The starting design is a 118-residue nanobody (VHH) that sits against an oxidoreductase molybdopterin binding domain-containing protein from Thermoactinomycetaceae, using all three of its CDR loops and part of its framework. The structures and effects on binding described here come from a structure prediction model, so they are presumably reasonable guesses, but none has been measured.

Starting nanobody: EVQLVESGGGLVQPGRSLTLSCAASGFTVDLYFMGWYRQAPGKQRELVAAISGSFSAYADSVKGRFTISRDNAKNSIYLQMNSLRPEDTALYYCARIVDPDYEDSNVWGQGTQVTVSS

Target: MGDDEMIIQIKGDTNFTINIDPGVWIFDERRFPIEPNSLGMALRPFLLNAEPKEDVHTALIHRRDGEKISLSYEEILDSYLCFAIDGKPLSEKQGGPALLYLRNQDHDQPIDSIQTIEMISS

Predicted structure:
């Protein structure tokens, strides 16, 4: 597998599995600016496209290093991904393919190195 | 100094092909979103193709006819334009893209003219 496989997968207790490729977002008009030279994308439309089942309450973030981070469904619905910094897509060393920010939380540390967002019924 | 220099424009007949080149200096093209814009007389400048890593994307008006590519050894990007139409007549710009909608943040070349006329 080459270094051009920078996909985030949304799956779990959902009707569909959604593959997110931030490389296409440079053409997506829903992108928005974040601080002077970065671009973001709200995660809600992509999460909803997976059609989570009614009893989903948790999103489990699988990082590429194997770490798992638990978020509430409400937290991840209101989140966004930074997918470009200073005109560059994020490399693996920069925590690519995207940095997840929670809108109602301290902005000190985004969740990086995201491989999978797993929607889980409680 | 960051610089982009386009070449390869010219006058061509409809249905013919043309290849544009953009040589970059002062930075490495494979690390950035790069693209081609065009501006026809009296119109707004529009993004027609972009490339990042192995991914490329195109405006609907050129999809299937234009191909963007990159040569990392030459630090250059290219635009192969096939099946040219009179409406493709424009000044073509190479860009290092920071924000497609806020063009002042981008790095621009001087442009190369493409004229498609019978």
């Amino acid at each position: 597998m080459g270094d051009d496989e920078m996909i985030i997968q949304i799956k779990g207790d959902t009707n569909f599995t959604i593959n997110i490729d931030p490389g296409v977002w440079i053409f997506d008009e829903r992108r928005f600016p974040i601080e002077p030279n970065s671009l973001g994308m709200a995660l809600r439309p992509f999460l909803l496209n997976a059609e989570p089942k009614e009893d989903v309450h948790t999103a489990l973030i699988h990082r590429r290093d194997g770490e798992k981070i638990s978020l509430s469904y409400e937290e991840i619905l209101d989140s966004y991904l930074c997918f470009a910094i200073d005109g560059k897509p994020l490399s693996e060393k920069q925590g690519g393919p995207a940095l997840l920010y929670l809108r109602n939380q301290d902005h000190d540390q985004p969740i990086d190195s995201i491989q999978t967002i797993e929607m889980i019924s409680s | 100094e960051v610089q982009l220099v386009e070449s390869g424009g010219g006058l061509v007949q409809p249905g013919r092909s043309l290849t544009l080149s953009c040589a970059a200096s002062g930075f490495t093209v494979d690390l950035y979103f790069m693209g081609w814009y065009r501006q026809a007389p009296g119109k707004q400048r529009e993004l027609v193709a972009a490339i990042s890593g192995s991914f490329s994307a195109y405006a609907d008006s050129v999809k299937g006819r234009f191909t963007i590519s990159r040569d990392n050894a030459k630090n250059s990007i290219y635009l192969q334009m096939n099946s040219l139409r009179p409406e493709d007549t424009a000044l073509y710009y190479c860009a290092r893209i920071v924000d497609p909608d806020y063009e002042d943040s981008n790095v621009w070349g001087q442009g190369t003219q493409v004229t498609v006329s019978s």

Residues are numbered sequentially along each chain, not by an antibody scheme. In CDR1, the binder's Y32 lies against target G87 and K88. Its neighbor F33 contacts target I26, A84, K88 and P89 and makes a backbone-to-backbone hydrogen bond with G87. Framework residue L47 and CDR2 residues A50 and A57 gather around the target's F27, while binder F55 covers G23 and V24 in the same helical stretch of the target.

In CDR3, V98 meets target N37 and G87, D99 meets target L39, and P100 rests on target I26 and R31. Binder D101 forms a salt bridge with that arginine. Each variant is made from, and compared with, the best design so far, called the template.

## Variant 1: P100D

P100D, in CDR3, gives a large predicted loss. In the template, the proline ring rests against target I26 and R31, but with aspartate the model cannot place the nanobody with confidence. An acid near an arginine might look attractive, yet proline offers a nonpolar surface to I26 and restricts the shape of the loop. Losing either property could account for the result. The starting design remains the template.

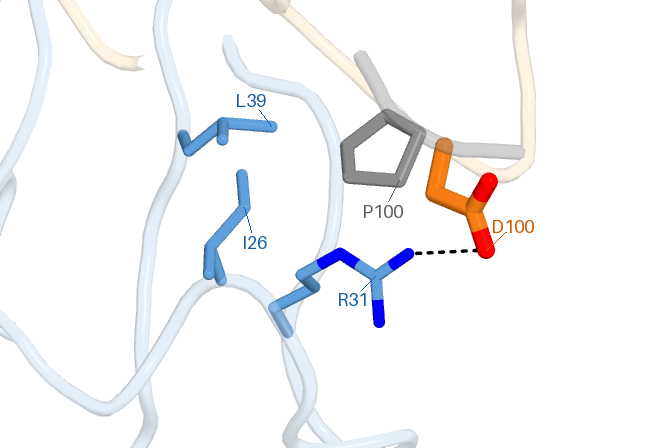
Close-up of P100D, with the old side chain in gray, the new one in orange, and target I26, R31 and L39 in blue. These views use one predicted model apiece and draw its polar contacts as dashes; the description keeps to bonds found in a majority of the models.

## Variant 2: Y58A

The CDR2 mutation Y58A ranks better and is carried forward. Both the tyrosine and the alanine only graze target F27, so removing the large ring costs little direct contact. The contacts do not explain why the smaller residue is preferred.

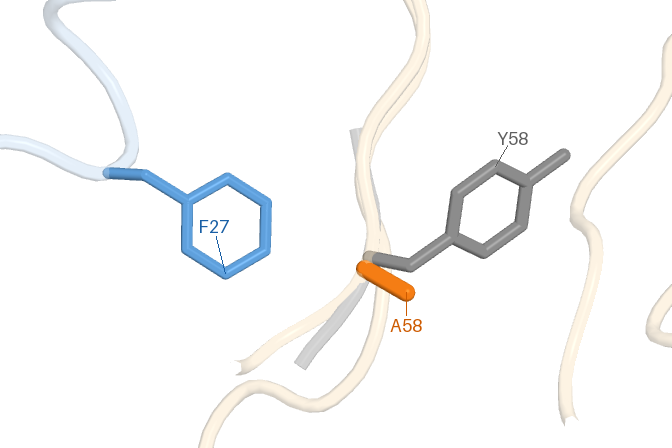
Close-up of Y58A with target F27.

## Variant 3: L31D

With L31D in CDR1, the modelled interaction gets stronger, and the template becomes L31D+Y58A. Leucine and aspartate alike make only glancing contact with target G87, K88 and P89. The difference appears nearby, where binder F33 now also reaches target F83.

The mutation may let CDR1 settle a little differently. A negative charge could also suit an edge position near the target's K88 better than a hydrophobic side chain does, although no salt bridge is seen.

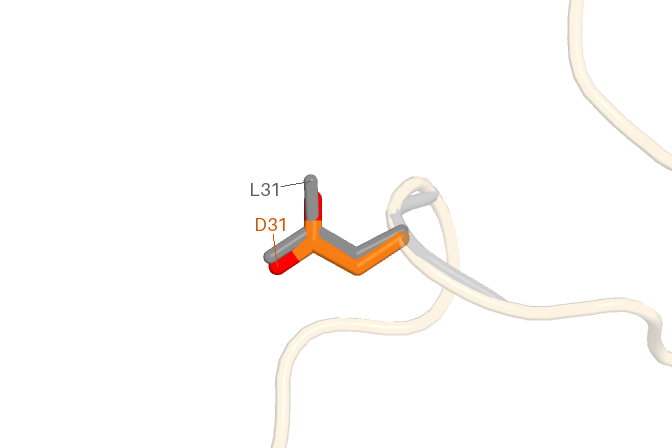
Close-up of L31D, with no target residue near enough to be drawn.

## Variant 4: F33W

F33W is expected to reduce affinity sharply, so the template keeps its phenylalanine. That CDR1 ring lies among target I26, F83, A84, K88 and P89. Tryptophan retains I26, P89 and the backbone hydrogen bond to G87, and it picks up G23, but it loses F83, A84 and K88. The larger double ring probably cannot sit in the same space and shifts away from the target's strand.

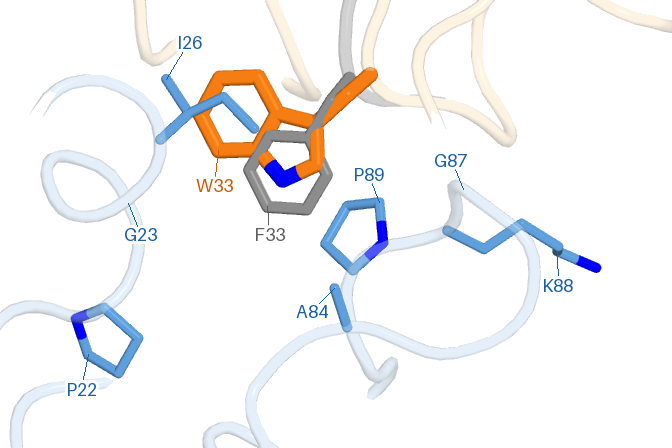
Close-up of F33W among target residues including G23, I26, A84, G87, K88 and P89.

## Variant 5: A57G

A57G, in CDR2, brings a predicted gain and joins L31D+Y58A in the template. Alanine sits directly against target F27, whereas glycine hardly reaches it. In exchange, binder F55 gains contact with F27. Removing the methyl group, or freeing the backbone, plausibly lets the two aromatic rings meet. A position can thus give up some of its own contact while the design as a whole improves.

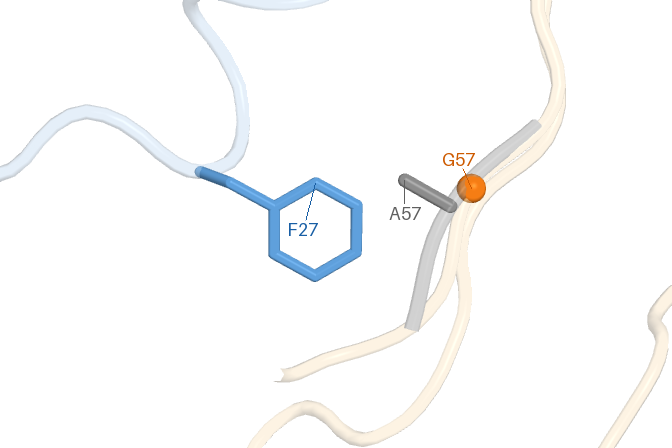
Close-up of A57G with target F27.

## Variant 6: A50Y

The A50Y variant is expected to be a far weaker binder and is set aside. In the template, this CDR2 alanine lies against target F27, which binder L47 and F55 also contact. The tyrosine variant yields no reliable arrangement of the two proteins, so there are no new contacts to inspect. Crowding is a likely cause, since a space that suits a methyl group may have no room for a phenol ring.

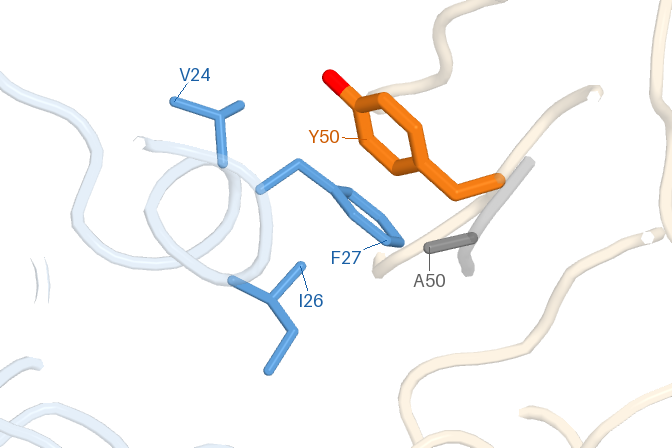
Close-up of A50Y with target V24, I26 and F27.

## Variant 7: S54T

S54T leaves the ranking essentially unchanged, and the template stays as it is. The CDR2 serine has no consistent contact with the target, and threonine just brushes D3 near the target's N-terminus. Adding a methyl group while keeping the hydroxyl seems to matter little at this peripheral position.

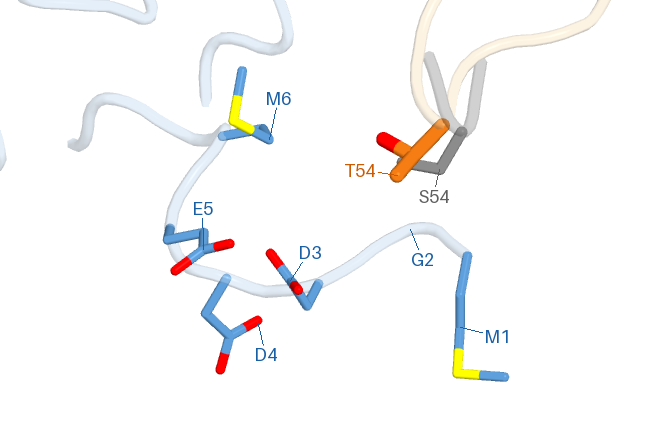
Close-up of S54T with target residues M1 through M6.

## Variant 8: F55I

The modelled interaction gets much weaker with F55I, which is not kept. The CDR2 phenylalanine spans target G23, V24, I26 and F27. Isoleucine makes only faint contact with target D21, G23 and V24 and no longer reaches I26 or F27. Hydrophobicity alone appears insufficient here, as a shorter, branched side chain lacks the reach and flat face that let the ring cover this helical surface.

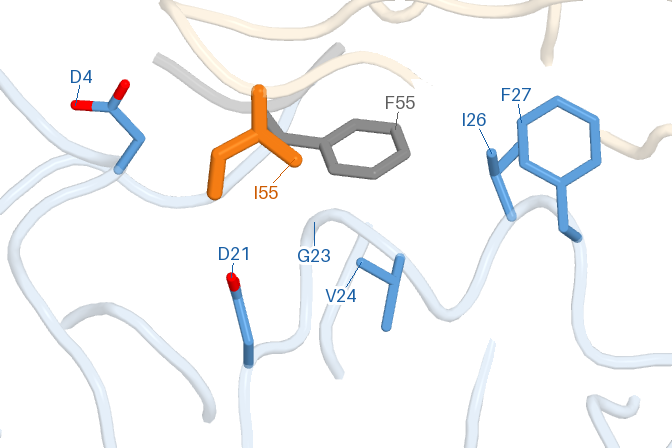
Close-up of F55I with target residues including D21, G23, V24, I26 and F27.

## Variant 9: F55V

F55V ranks far worse than the template, so phenylalanine stays. Valine holds on to target G23 and V24 but loses I26 and F27. Binder F33 also loses a contact with target G23 that it makes in the current template. Both branched replacements give up the same part of the helix, which supports the inference that position 55 needs to extend as far as I26 and F27.

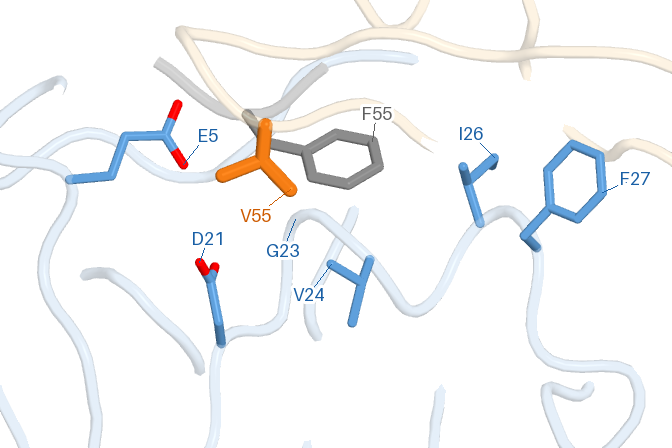
Close-up of F55V with target residues including G23, V24, I26 and F27.

## Variant 10: D101W

A large predicted loss follows from D101W in CDR3, and the template is unchanged. Aspartate forms the salt bridge with target R31, while the tryptophan variant has no dependable docked structure. Tryptophan can stack against arginine in some settings, but it cannot supply the opposite charge. The lost ion pair is a plausible cause, though this mutation cannot separate it from the effect of added bulk.

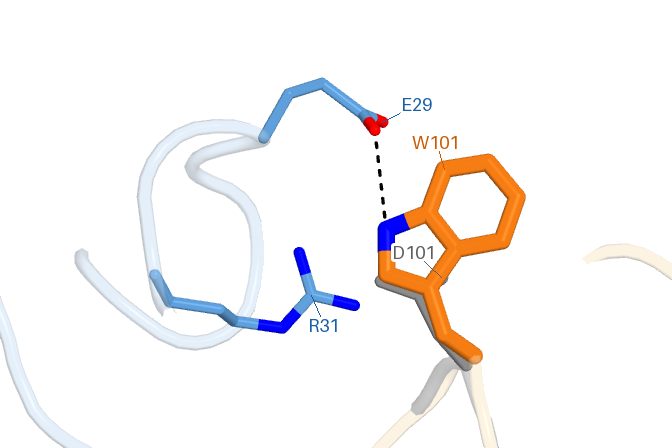
Close-up of D101W with target E29 and R31.

## Variant 11: Y32Q

Y32Q, in CDR1, is expected to reduce affinity greatly and is dropped. Tyrosine lies along target G87 and K88, and with glutamine the nanobody's placement becomes uncertain. Glycine leaves the backbone exposed and lysine has a long aliphatic stem, both good surfaces for an aromatic ring. A flexible, polar glutamine presumably covers them poorly.

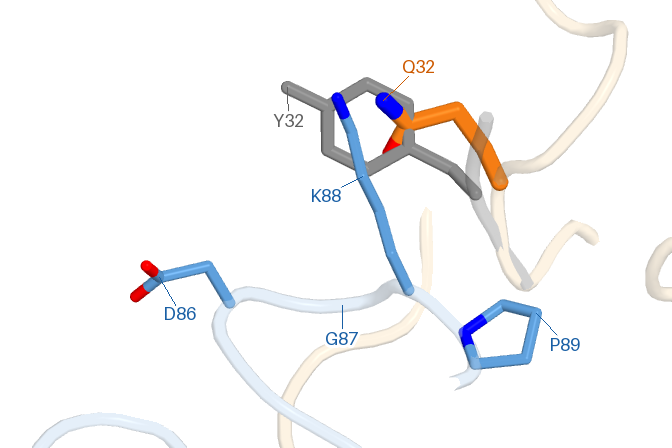
Close-up of Y32Q with target D86, G87, K88 and P89.

## Variant 12: F33I

F33I ranks about level with the template, which therefore retains F33. Phenylalanine contacts target G23, I26, F83, A84, K88 and P89. Isoleucine rests against just I26 and G87, with the backbone hydrogen bond to G87 intact.

The contacts do not explain why so much can be lost at no evident cost. One reading is that a moderately sized hydrophobic residue against I26, together with the backbone bond, does most of what this position requires. The same substitution fares very differently at position 55, so tolerance depends on the site.

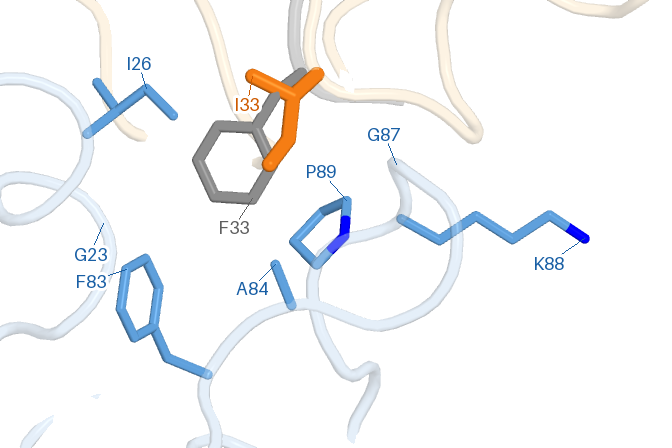
Close-up of F33I with target G23, I26, F83, A84, G87, K88 and P89.

## Variant 13: F33W

F33W, now made on a template that includes A57G, ranks worse and is not carried forward. As before, tryptophan contacts target G23, I26 and P89 and keeps the hydrogen bond to G87, while giving up F83, A84 and K88. The predicted loss is less severe than in variant 4 but runs in the same direction. Since isoleucine also lacks those contacts and is tolerated, excess bulk is a better explanation than the missing contacts alone.

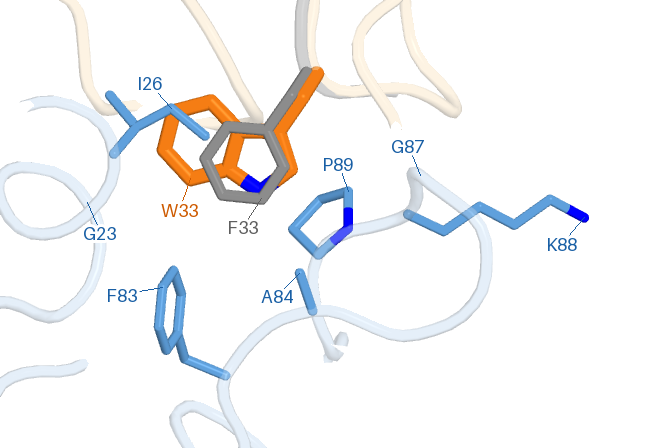
Close-up of F33W with target G23, I26, F83, A84, G87, K88 and P89.

## Variant 14: S54H

With S54H, the modelled interaction is about as strong as before, and serine stays in the template. Histidine is long enough to lie against target D3, where serine has no lasting partner. Chain ends are often mobile and exposed to water, which may be why neither threonine nor histidine gains anything by reaching this one.

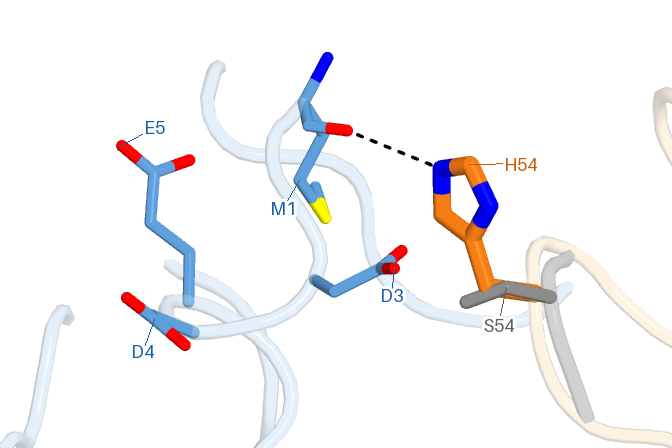
Close-up of S54H with target M1, D3, D4 and E5.

## Variant 15: S52W

S52W, in CDR2, is expected to make a much weaker binder and is not adopted. Serine only skims target P89, and with tryptophan the model finds no convincing way to seat the nanobody. A light contact need not mean that there is spare room. The indole may collide with the target or disturb the neighboring binder loops.

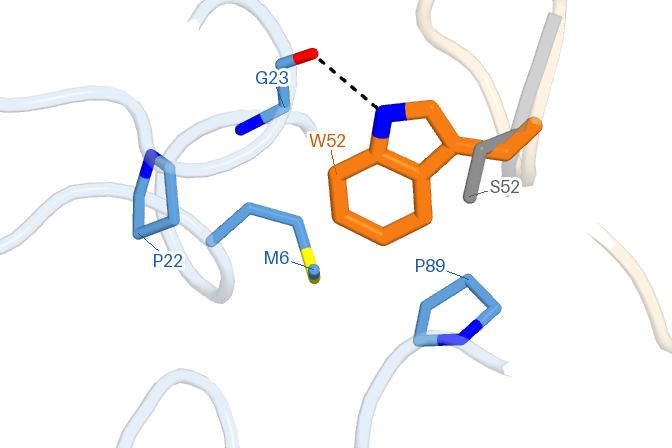
Close-up of S52W with target M6, P22, G23 and P89.

## Variant 16: A59V

A59V produces no appreciable predicted change, so the template keeps alanine. At this CDR2 position, valine turns a marginal contact with target F27 into a fuller one. The extra nonpolar contact may add little because binder L47, A50 and F55 already engage that ring.

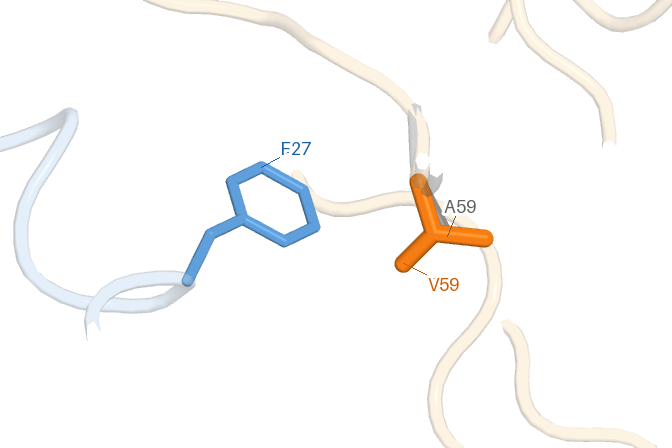
Close-up of A59V with target F27.

## The best design and what the target favors

The best design of the series is L31D+A57G+Y58A. It ranks far better than the starting design, and its interface is predicted with confidence.

Final nanobody: EVQLVESGGGLVQPGRSLTLSCAASGFTVDDYFMGWYRQAPGKQRELVAAISGSFSGAADSVKGRFTISRDNAKNSIYLQMNSLRPEDTALYYCARIVDPDYEDSNVWGQGTQVTVSS

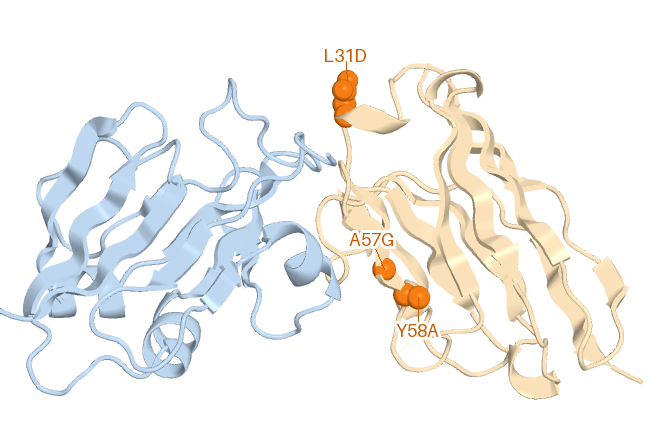
The whole final complex, with the target in pale blue, the binder in pale orange, and the side chains that differ from the start as orange spheres.

The predictions favor a binder that covers the target's helical patch from G23 to F27, lies along its G87 to P89 loop, and pairs a charge with its R31. On the binder, that means an aromatic ring at position 55 to span the helix and another at 32 to cover the loop. Position 33 suits a hydrophobic residue such as phenylalanine or isoleucine, with its backbone bonded to target G87. In CDR3, the model prefers proline at 100 against target I26 and R31, and aspartate at 101 for the salt bridge.

Around target F27, the predictions favor small binder residues alongside L47: alanine at 50, glycine at 57 and alanine at 58. Aspartate is preferred to leucine at the edge position 31, while the added contacts tried at 54 and 59 make little difference. The changes to avoid are bulky aromatics at 50 and 52, tryptophan at 33 or 101, branched aliphatic residues at 55, glutamine at 32, and aspartate in place of the proline at 100.